The target is a protein-tyrosine-phosphatase from a flowering plant (Mesangiospermae).

Target sequence: MPYLVRENLFIGNIGDAAEVLQNGSSDITHILSMLSTASISIFSEWRSGLTIPTKEIKTHYVGASETEDDSASEDESTELSSSAMSPGKVLYSLEYAGKDLKVVRMAVPMRDMESENLLDHLDVCLNFIDESRKKGSVLVHCFAGVSRSATIITAYLMRSEHLSQEDALLSLRQSCEFVCPNDGFLDQLKMFEEMGFKVDRSCSIYKRFRLKVLGKLSSFSFYA

Starting minibinder sequence: NKIKEKIKLLKIVIKETKEHIKNFEERLKKAGTKNEALLKIIEFLEKMLEILKKEYDEAVKELE

The predicted pose of the binder on its target:
């Protein structure tokens, strides 16, 4: 069962999303899914044992690849630049889904790993939440409903209510006490706070993060 | 081959699910708290794992 966090804003797991998609909901009109690429693929086609609808209409967003270098020539793309695990291309799926295709669902490929690049997804995810809450109610979920979805909601509360990372997470835990973003996500939320609740790719905080996440510091051993 | 690709994806999701179960079981041990919520999450993940394993076994048989 999904947990109410704020008016028109719910957190849940993949089972909560499946129930909305199969049975409809008088409340939930939008779904934001934070799942690994493998999970997205499996649950989009999975028919037996899990009640995910089999009929969808898909529209895809295409963003910058996570293999994108730091070339300044991408000035126009920096506003929507996000990355996930995919060869050469970041793919967000946006679709009408569920019974009678009444639910708007955005799926964002993201693993629950400390090395995962959360910061590059934040603007797209938070904007989707904000727009969805104006039109209806949004369920933000991941596989277990504990780390990825909790992180995104914490970031949303930080920006929309001007809360520290600690206060936003405490507030979320009042609704859903077991949420626990992984440590890499917590670090990135702190960086988000230090950047003023806006991801600024030109600042030293972000550049240091990119080196850490990409592992560039550990790959110096080339030669002699 | 579509079936071979499905088997690869199922292996990945099964592994991810097992890791989630392990992490929640460790949290349950450490916290020593009331944890009807954590128990429900573990139960959900175990149910998902069984569904995924069944799908995997069926895909392997279809390949044979």

All structures here are computed rather than measured, and each statement about binding is a prediction drawn from the modeled interface.

Mutant 1 carries L10V and E16V, and is predicted to bind far worse than the starting design, which remains the reference. Both positions lie on the binder's first helix, where L10 rests against target I42 and E16 hydrogen-bonds to target S36 and S39. Valine shortens the first side chain and cannot supply the second's hydrogen bonds. The mutant has no reliable placement on the target, and either replacement could be responsible.

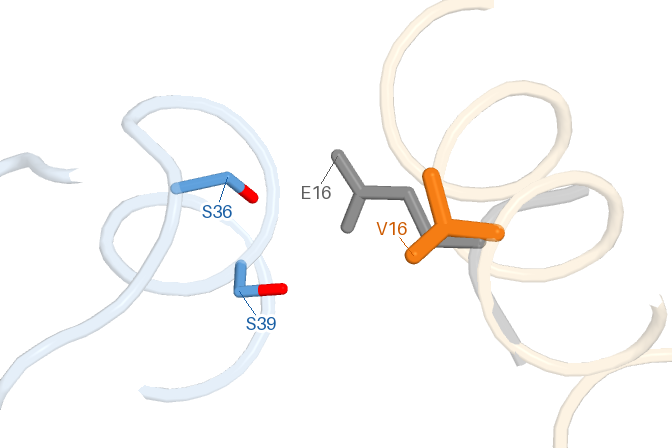
E16V near target S36 and S39, overlaid on the earlier design's pose, with the old side chain gray, the new one orange and target residues blue. Here and below, any dashes link polar atoms that lie close in one sampled model; the description keeps to bonds found in a majority of the models.

Mutant 2, with R27W and L45G, is predicted to bind worse. Tryptophan lies against target C180 but gives up the arginine's hydrogen bond to the backbone of target F178. On the second helix, glycine only grazes target F143, which leucine covered. Lost packing and glycine's poor helix propensity may both contribute.

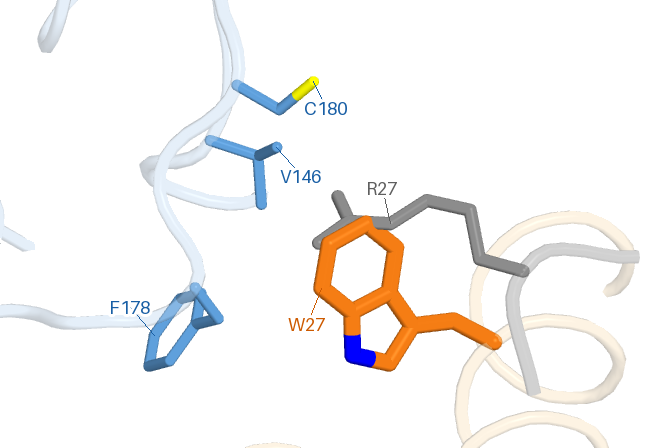
R27W with target V146, F178 and C180.

Mutant 3 combines K6I, L10F, L52D and E58A, with essentially no change in predicted binding. F10 still meets target I42, while D52 trades packing against target W46 for a salt bridge to target R47. I6 and A58 make no lasting contact. Binder L9, V13 and E55 gain contacts as T17 loses target F143, so gains and losses may cancel. The reference stays.

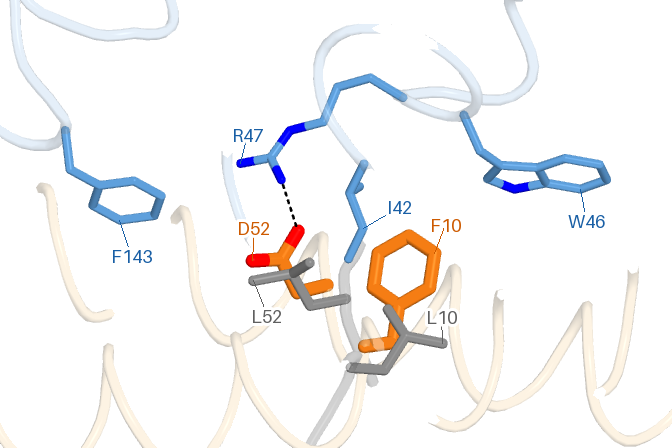
L52D and L10F with target I42, W46, R47 and F143.

With N1D, L9N, I41V and E55A, mutant 4 is predicted to bind about as well as the reference, and is not kept. N9 holds target A38 but releases I42, V41 reaches target F178 as isoleucine did, and A55 lets go of target W46. Position 1 stays off the interface. These smaller side chains appear tolerable together.

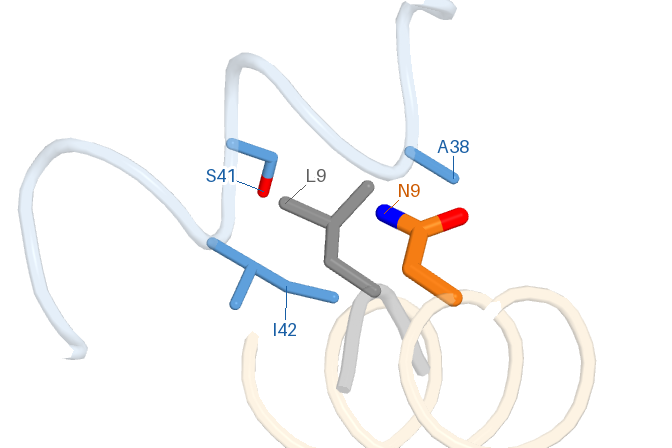
L9N with target A38, S41 and I42.

Mutant 5 brings E16Q, K34R, I51L and L52F, and predicted binding is far worse. No dependable pose emerges. In the reference, K34 sits in a loop without a stable target contact, while I51 skims target W46 and L52 lies against it. Glutamine removes the charge at position 16 and phenylalanine may crowd W46, but these effects cannot be separated.

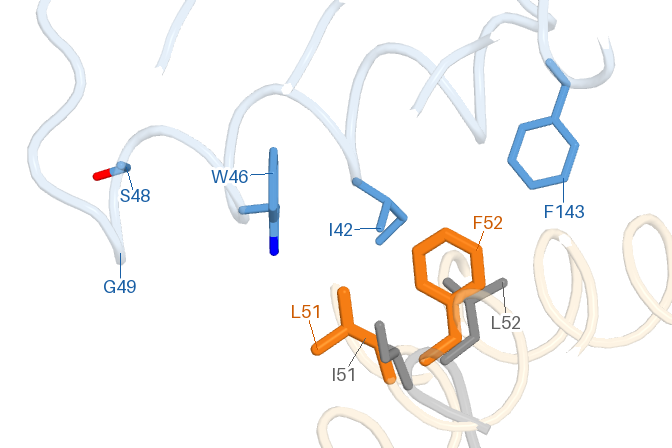
L52F and I51L with target I42, W46, S48 and F143.

Mutant 6 has K6Y, A37G and E55A. It is predicted to bind better and becomes the reference. Where lysine only brushed target I42, tyrosine packs against it and hydrogen-bonds to the backbone of target E45. Binder V13 also gains I42. Since G37 loosens its contact with target F178 and A55 loses target W46, the tyrosine, offering both a ring and a hydroxyl, is the likeliest contributor, though it is not tested alone.

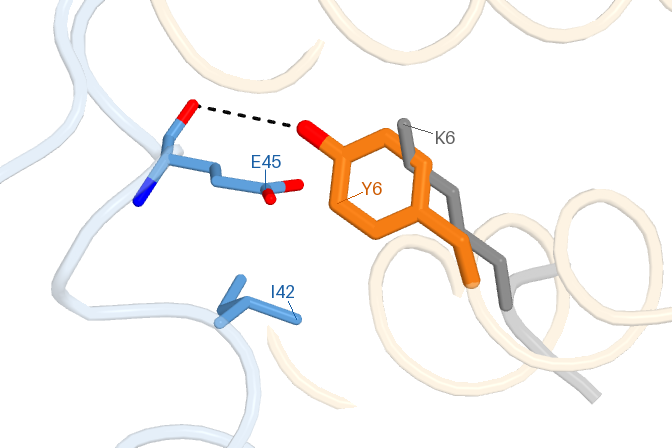
K6Y with target I42 and E45.

For mutant 7, L10Y, E16K and F24Y, the prediction is far worse binding. The binder has no convincing placement. Lysine reverses the charge of the residue bonded to target S36, while the tyrosines add bulk near target I42 and a hydroxyl where F24 meets target A144 and V146. Position 16 is a recurring suspect, always accompanied by other replacements.

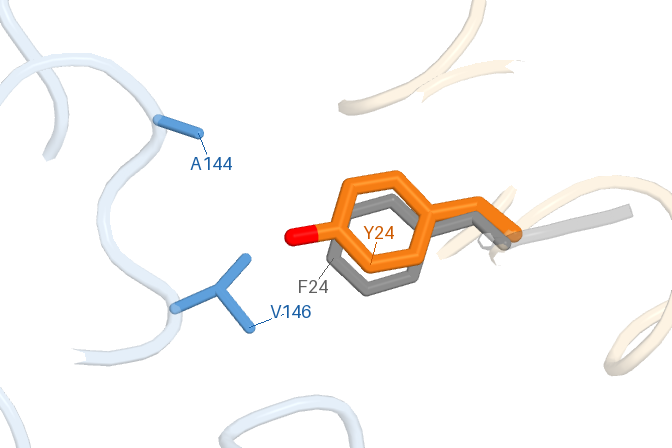
F24Y with target A144 and V146.

Mutant 8 pairs I3L with I41V and is predicted to bind better, making it the new reference. The contacts do not explain why. Position 3 stays clear of the target, and V41 meets target V146 and F178 just as isoleucine did. I41V was also part of the neutral mutant 4.

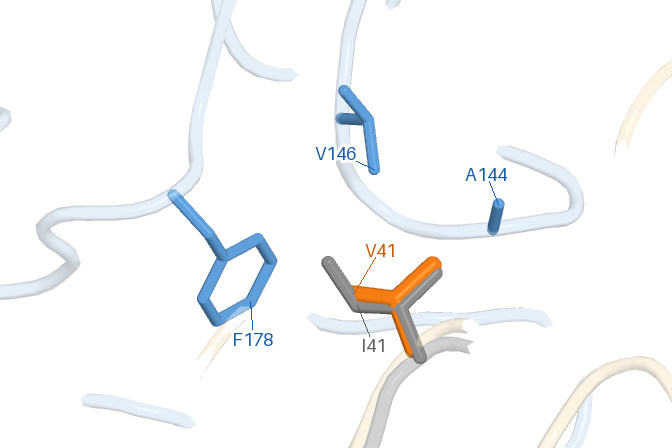
I41V with target A144, V146 and F178.

E16D and L45K make up mutant 9, which is predicted to bind far worse. It settles into no reliable pose. Aspartate keeps the charge but may be too short to reach target S36. Lysine brings a charge to the spot where leucine covers the nonpolar target residues F143 and A144, and burying it would probably be costly.

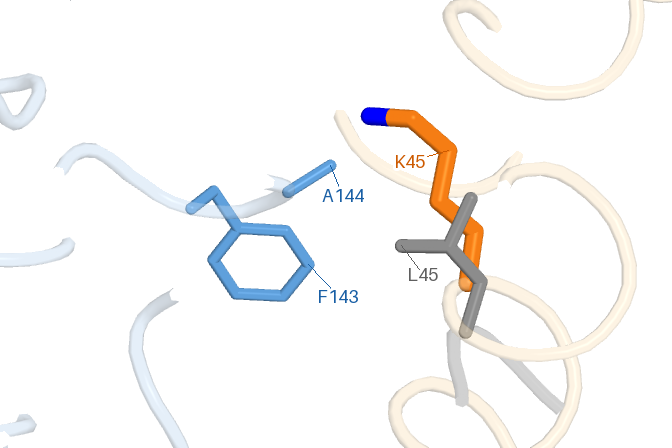
L45K with target F143 and A144.

Mutant 10, with Y6H, H20G and F44S, is predicted to bind far worse. Serine loses all the contact that F44 made with target N13, I14 and G15. H6 hydrogen-bonds to target E45 but leaves I42, and G20 drops light contacts with target D112 and R148. The pose shifts, and binder R27 forms a salt bridge to D112. The new polar contacts apparently cannot make up for the lost rings.

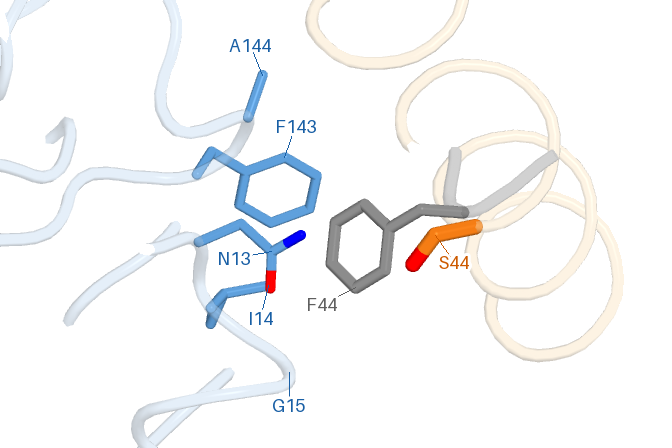
F44S with target N13, I14, G15, F143 and A144.

Mutant 11 carries L9N and N23K, and its predicted binding is better. It takes over as the reference. N9 keeps target A38, gives up I42 and turns a packing contact with target S41 into a hydrogen bond. K23 makes slight contact with target D112, placing a positive charge beside an acid. Either could help, although L9N brought no net gain in the company it had in mutant 4.

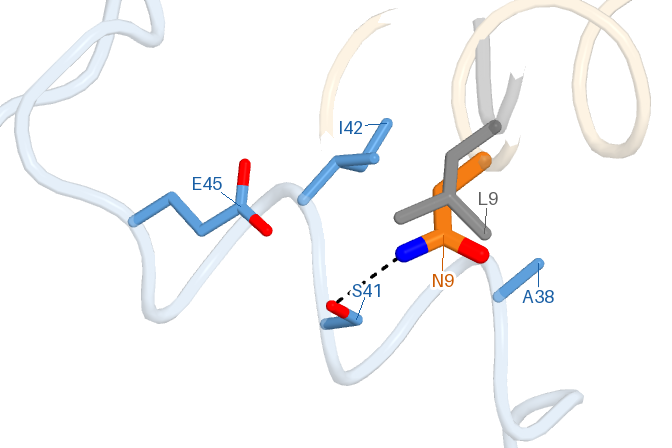
L9N with target A38, S41, I42 and E45.

Mutant 12 introduces K18Q, H20L, F24E and K40R. Binding is predicted to be better, and all four carry into the new reference. L20 lightly touches target D112, F143 and A144, where histidine leaned on D112. E24 retains target V146, presumably through the nonpolar part of its side chain. Positions 18 and 40 make no lasting contact. Binder R27 regains its hydrogen bond to the backbone of target F178, which may account for some of the gain.

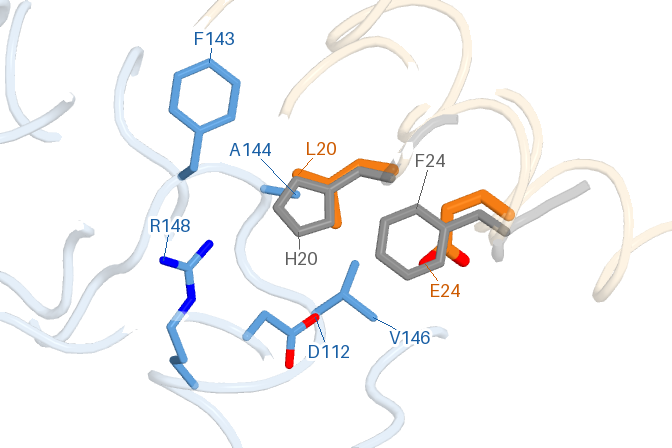
H20L and F24E with target D112, F143, A144 and V146.

Mutant 13, with L3Q, E16H, K23I and E24W, is predicted to bind worse. H16 loses the hydrogen bond to target S36, and I23 loses the salt bridge that K23 now makes with target D112. W24 adds target C180 to its V146 contact, while Q3 stays off the interface. Other binder residues gain some contacts, but T17 loses target F143, R27 its backbone bond and F44 target I14. The added packing seems a poor exchange for these losses.

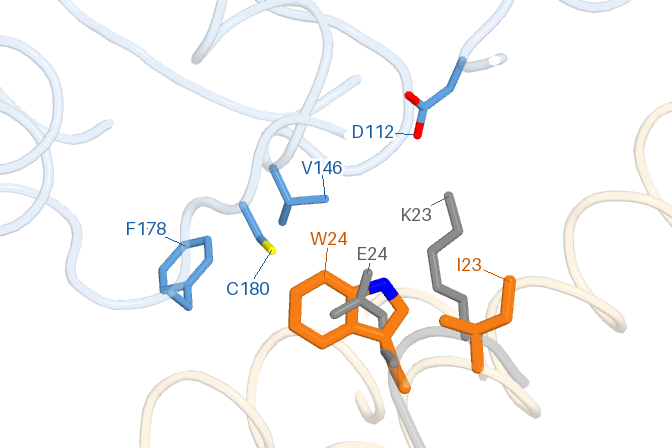
E24W and K23I with target D112, V146, F178 and C180.

N9L, A55E and E58K leave mutant 14 level with the reference in predicted binding, and are not carried forward. L9 meets target A38 and I42 but cannot hydrogen-bond to S41, and binder V13 loses target S39 and F143. E55 gains hydrogen bonds to target S48, while K58 drops a faint contact there. The new bonds may offset the losses.

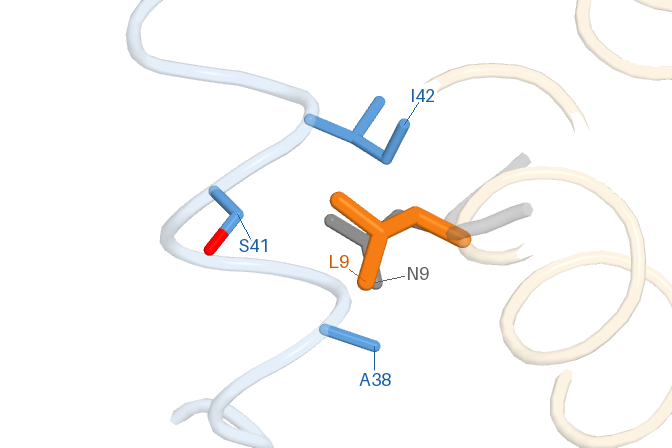
N9L with target A38, S41 and I42.

Mutant 15 has L20M and I51M, and is predicted to bind much like the reference, which stays. M20 sits more firmly against target F143 than leucine did, and M51 keeps the contact with target W46. Both sites appear to accept another flexible, nonpolar side chain.

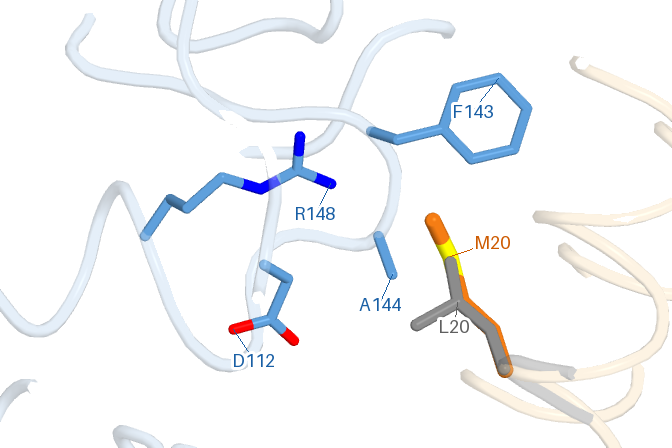
L20M with target D112, F143, A144 and R148.

For mutant 16, Y6Q, F44I and L52I, predicted binding is worse. Y6 in the reference lies against target I42 and R47 and hydrogen-bonds to the R47 backbone, whereas glutamine only skims target I42 and E45. I44 keeps just a trace of contact with target N13. I52 holds target W46 and adds F143, so the missing rings are the more plausible cause, as in mutant 10.

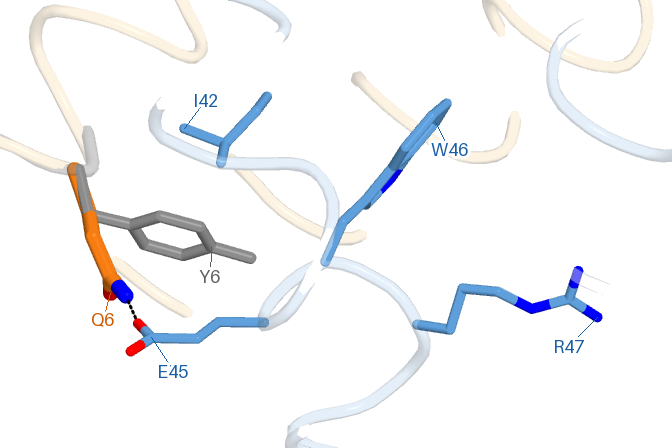
Y6Q with target I42, E45, W46 and R47.

Mutant 17 pairs R27M with I51W and is predicted to bind far worse. Methionine keeps target C180 but loses the hydrogen bond to the F178 backbone. W51 touches target I42 as well as W46, yet binder V13, E16 and T17 lose target S39, S36 and F143, respectively. The large ring may be pushing the first helix away.

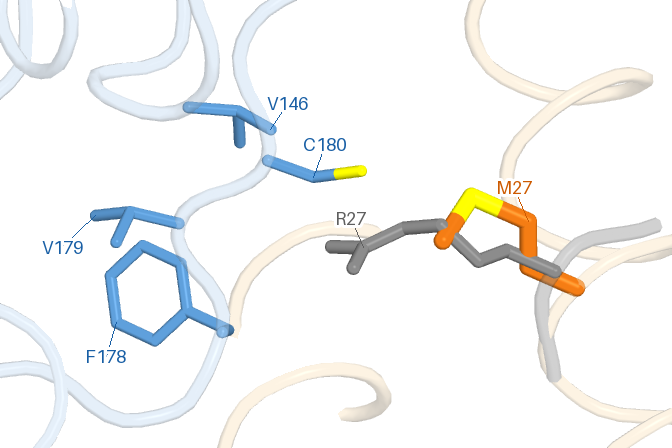
R27M with target V146, F178, V179 and C180.

Mutant 18 combines T17K, F44W and M48K, and is predicted to bind far worse. No trustworthy pose is found. In the reference, T17 touches target F143 and M48 lies among target I14, W46 and F143, so both lysines put charge into a nonpolar patch. Tryptophan may also be too large for the site F44 occupies at target N13 to G15.

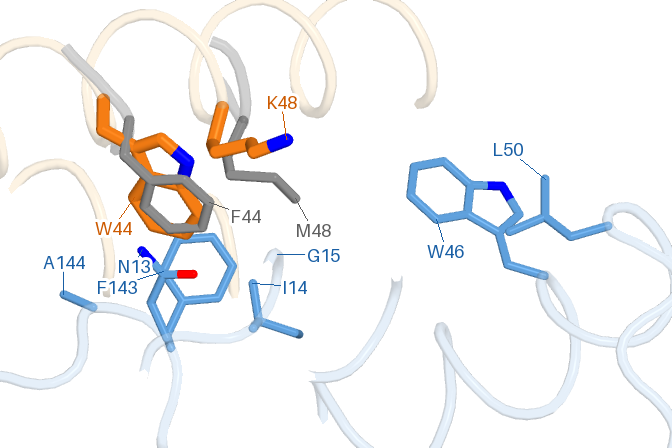
F44W and M48K with target N13, I14, G15, W46 and F143.

The best design overall is mutant 12, which has a confidently modeled interface and is predicted to bind far better than the start. It carries I3L, K6Y, L9N, K18Q, H20L, N23K, F24E, A37G, K40R, I41V and E55A.

Final sequence: NKLKEYIKNLKIVIKETQELIKKEEERLKKAGTKNEGLLRVIEFLEKMLEILKKAYDEAVKELE

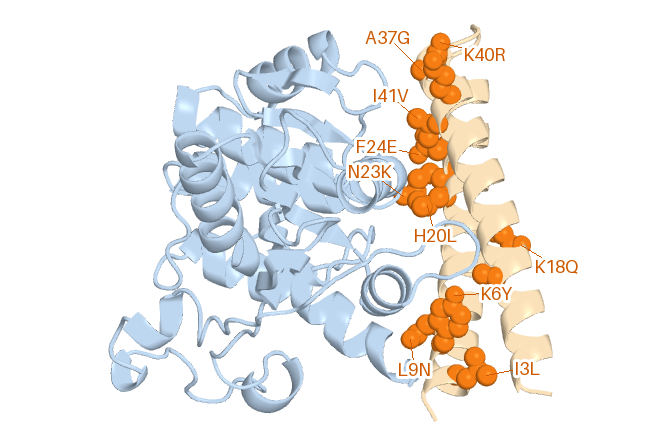
The final complex, with the target pale blue, the binder pale orange and side chains that differ from the start shown as orange spheres.

For this target, the predictions favor a nonpolar center bordered by a few polar contacts, though every mutant combines replacements and individual roles are inferred. Binder V13, T17, L45 and M48 cover target F143 with uncharged side chains. Phenylalanine suits position 44, against target N13 to G15, and tyrosine suits position 6, against target I42 and R47. Aliphatic side chains serve at binder 10 and 12 for target I42 and A38, at 38 and 41 for target F178, and at 51 and 52 for target W46.

Around that center, the models favor binder E16 for target S36, R27 for the backbone of target F178, and K23 and E62 for salt bridges to target D112 and R47. Binder positions 9, 20, 24 and 55 allow more variety. The predictions argue against replacing E16 or R27, removing the rings at 6 and 44, placing lysine at 17, 45 or 48, and using tryptophan at 44 or 51.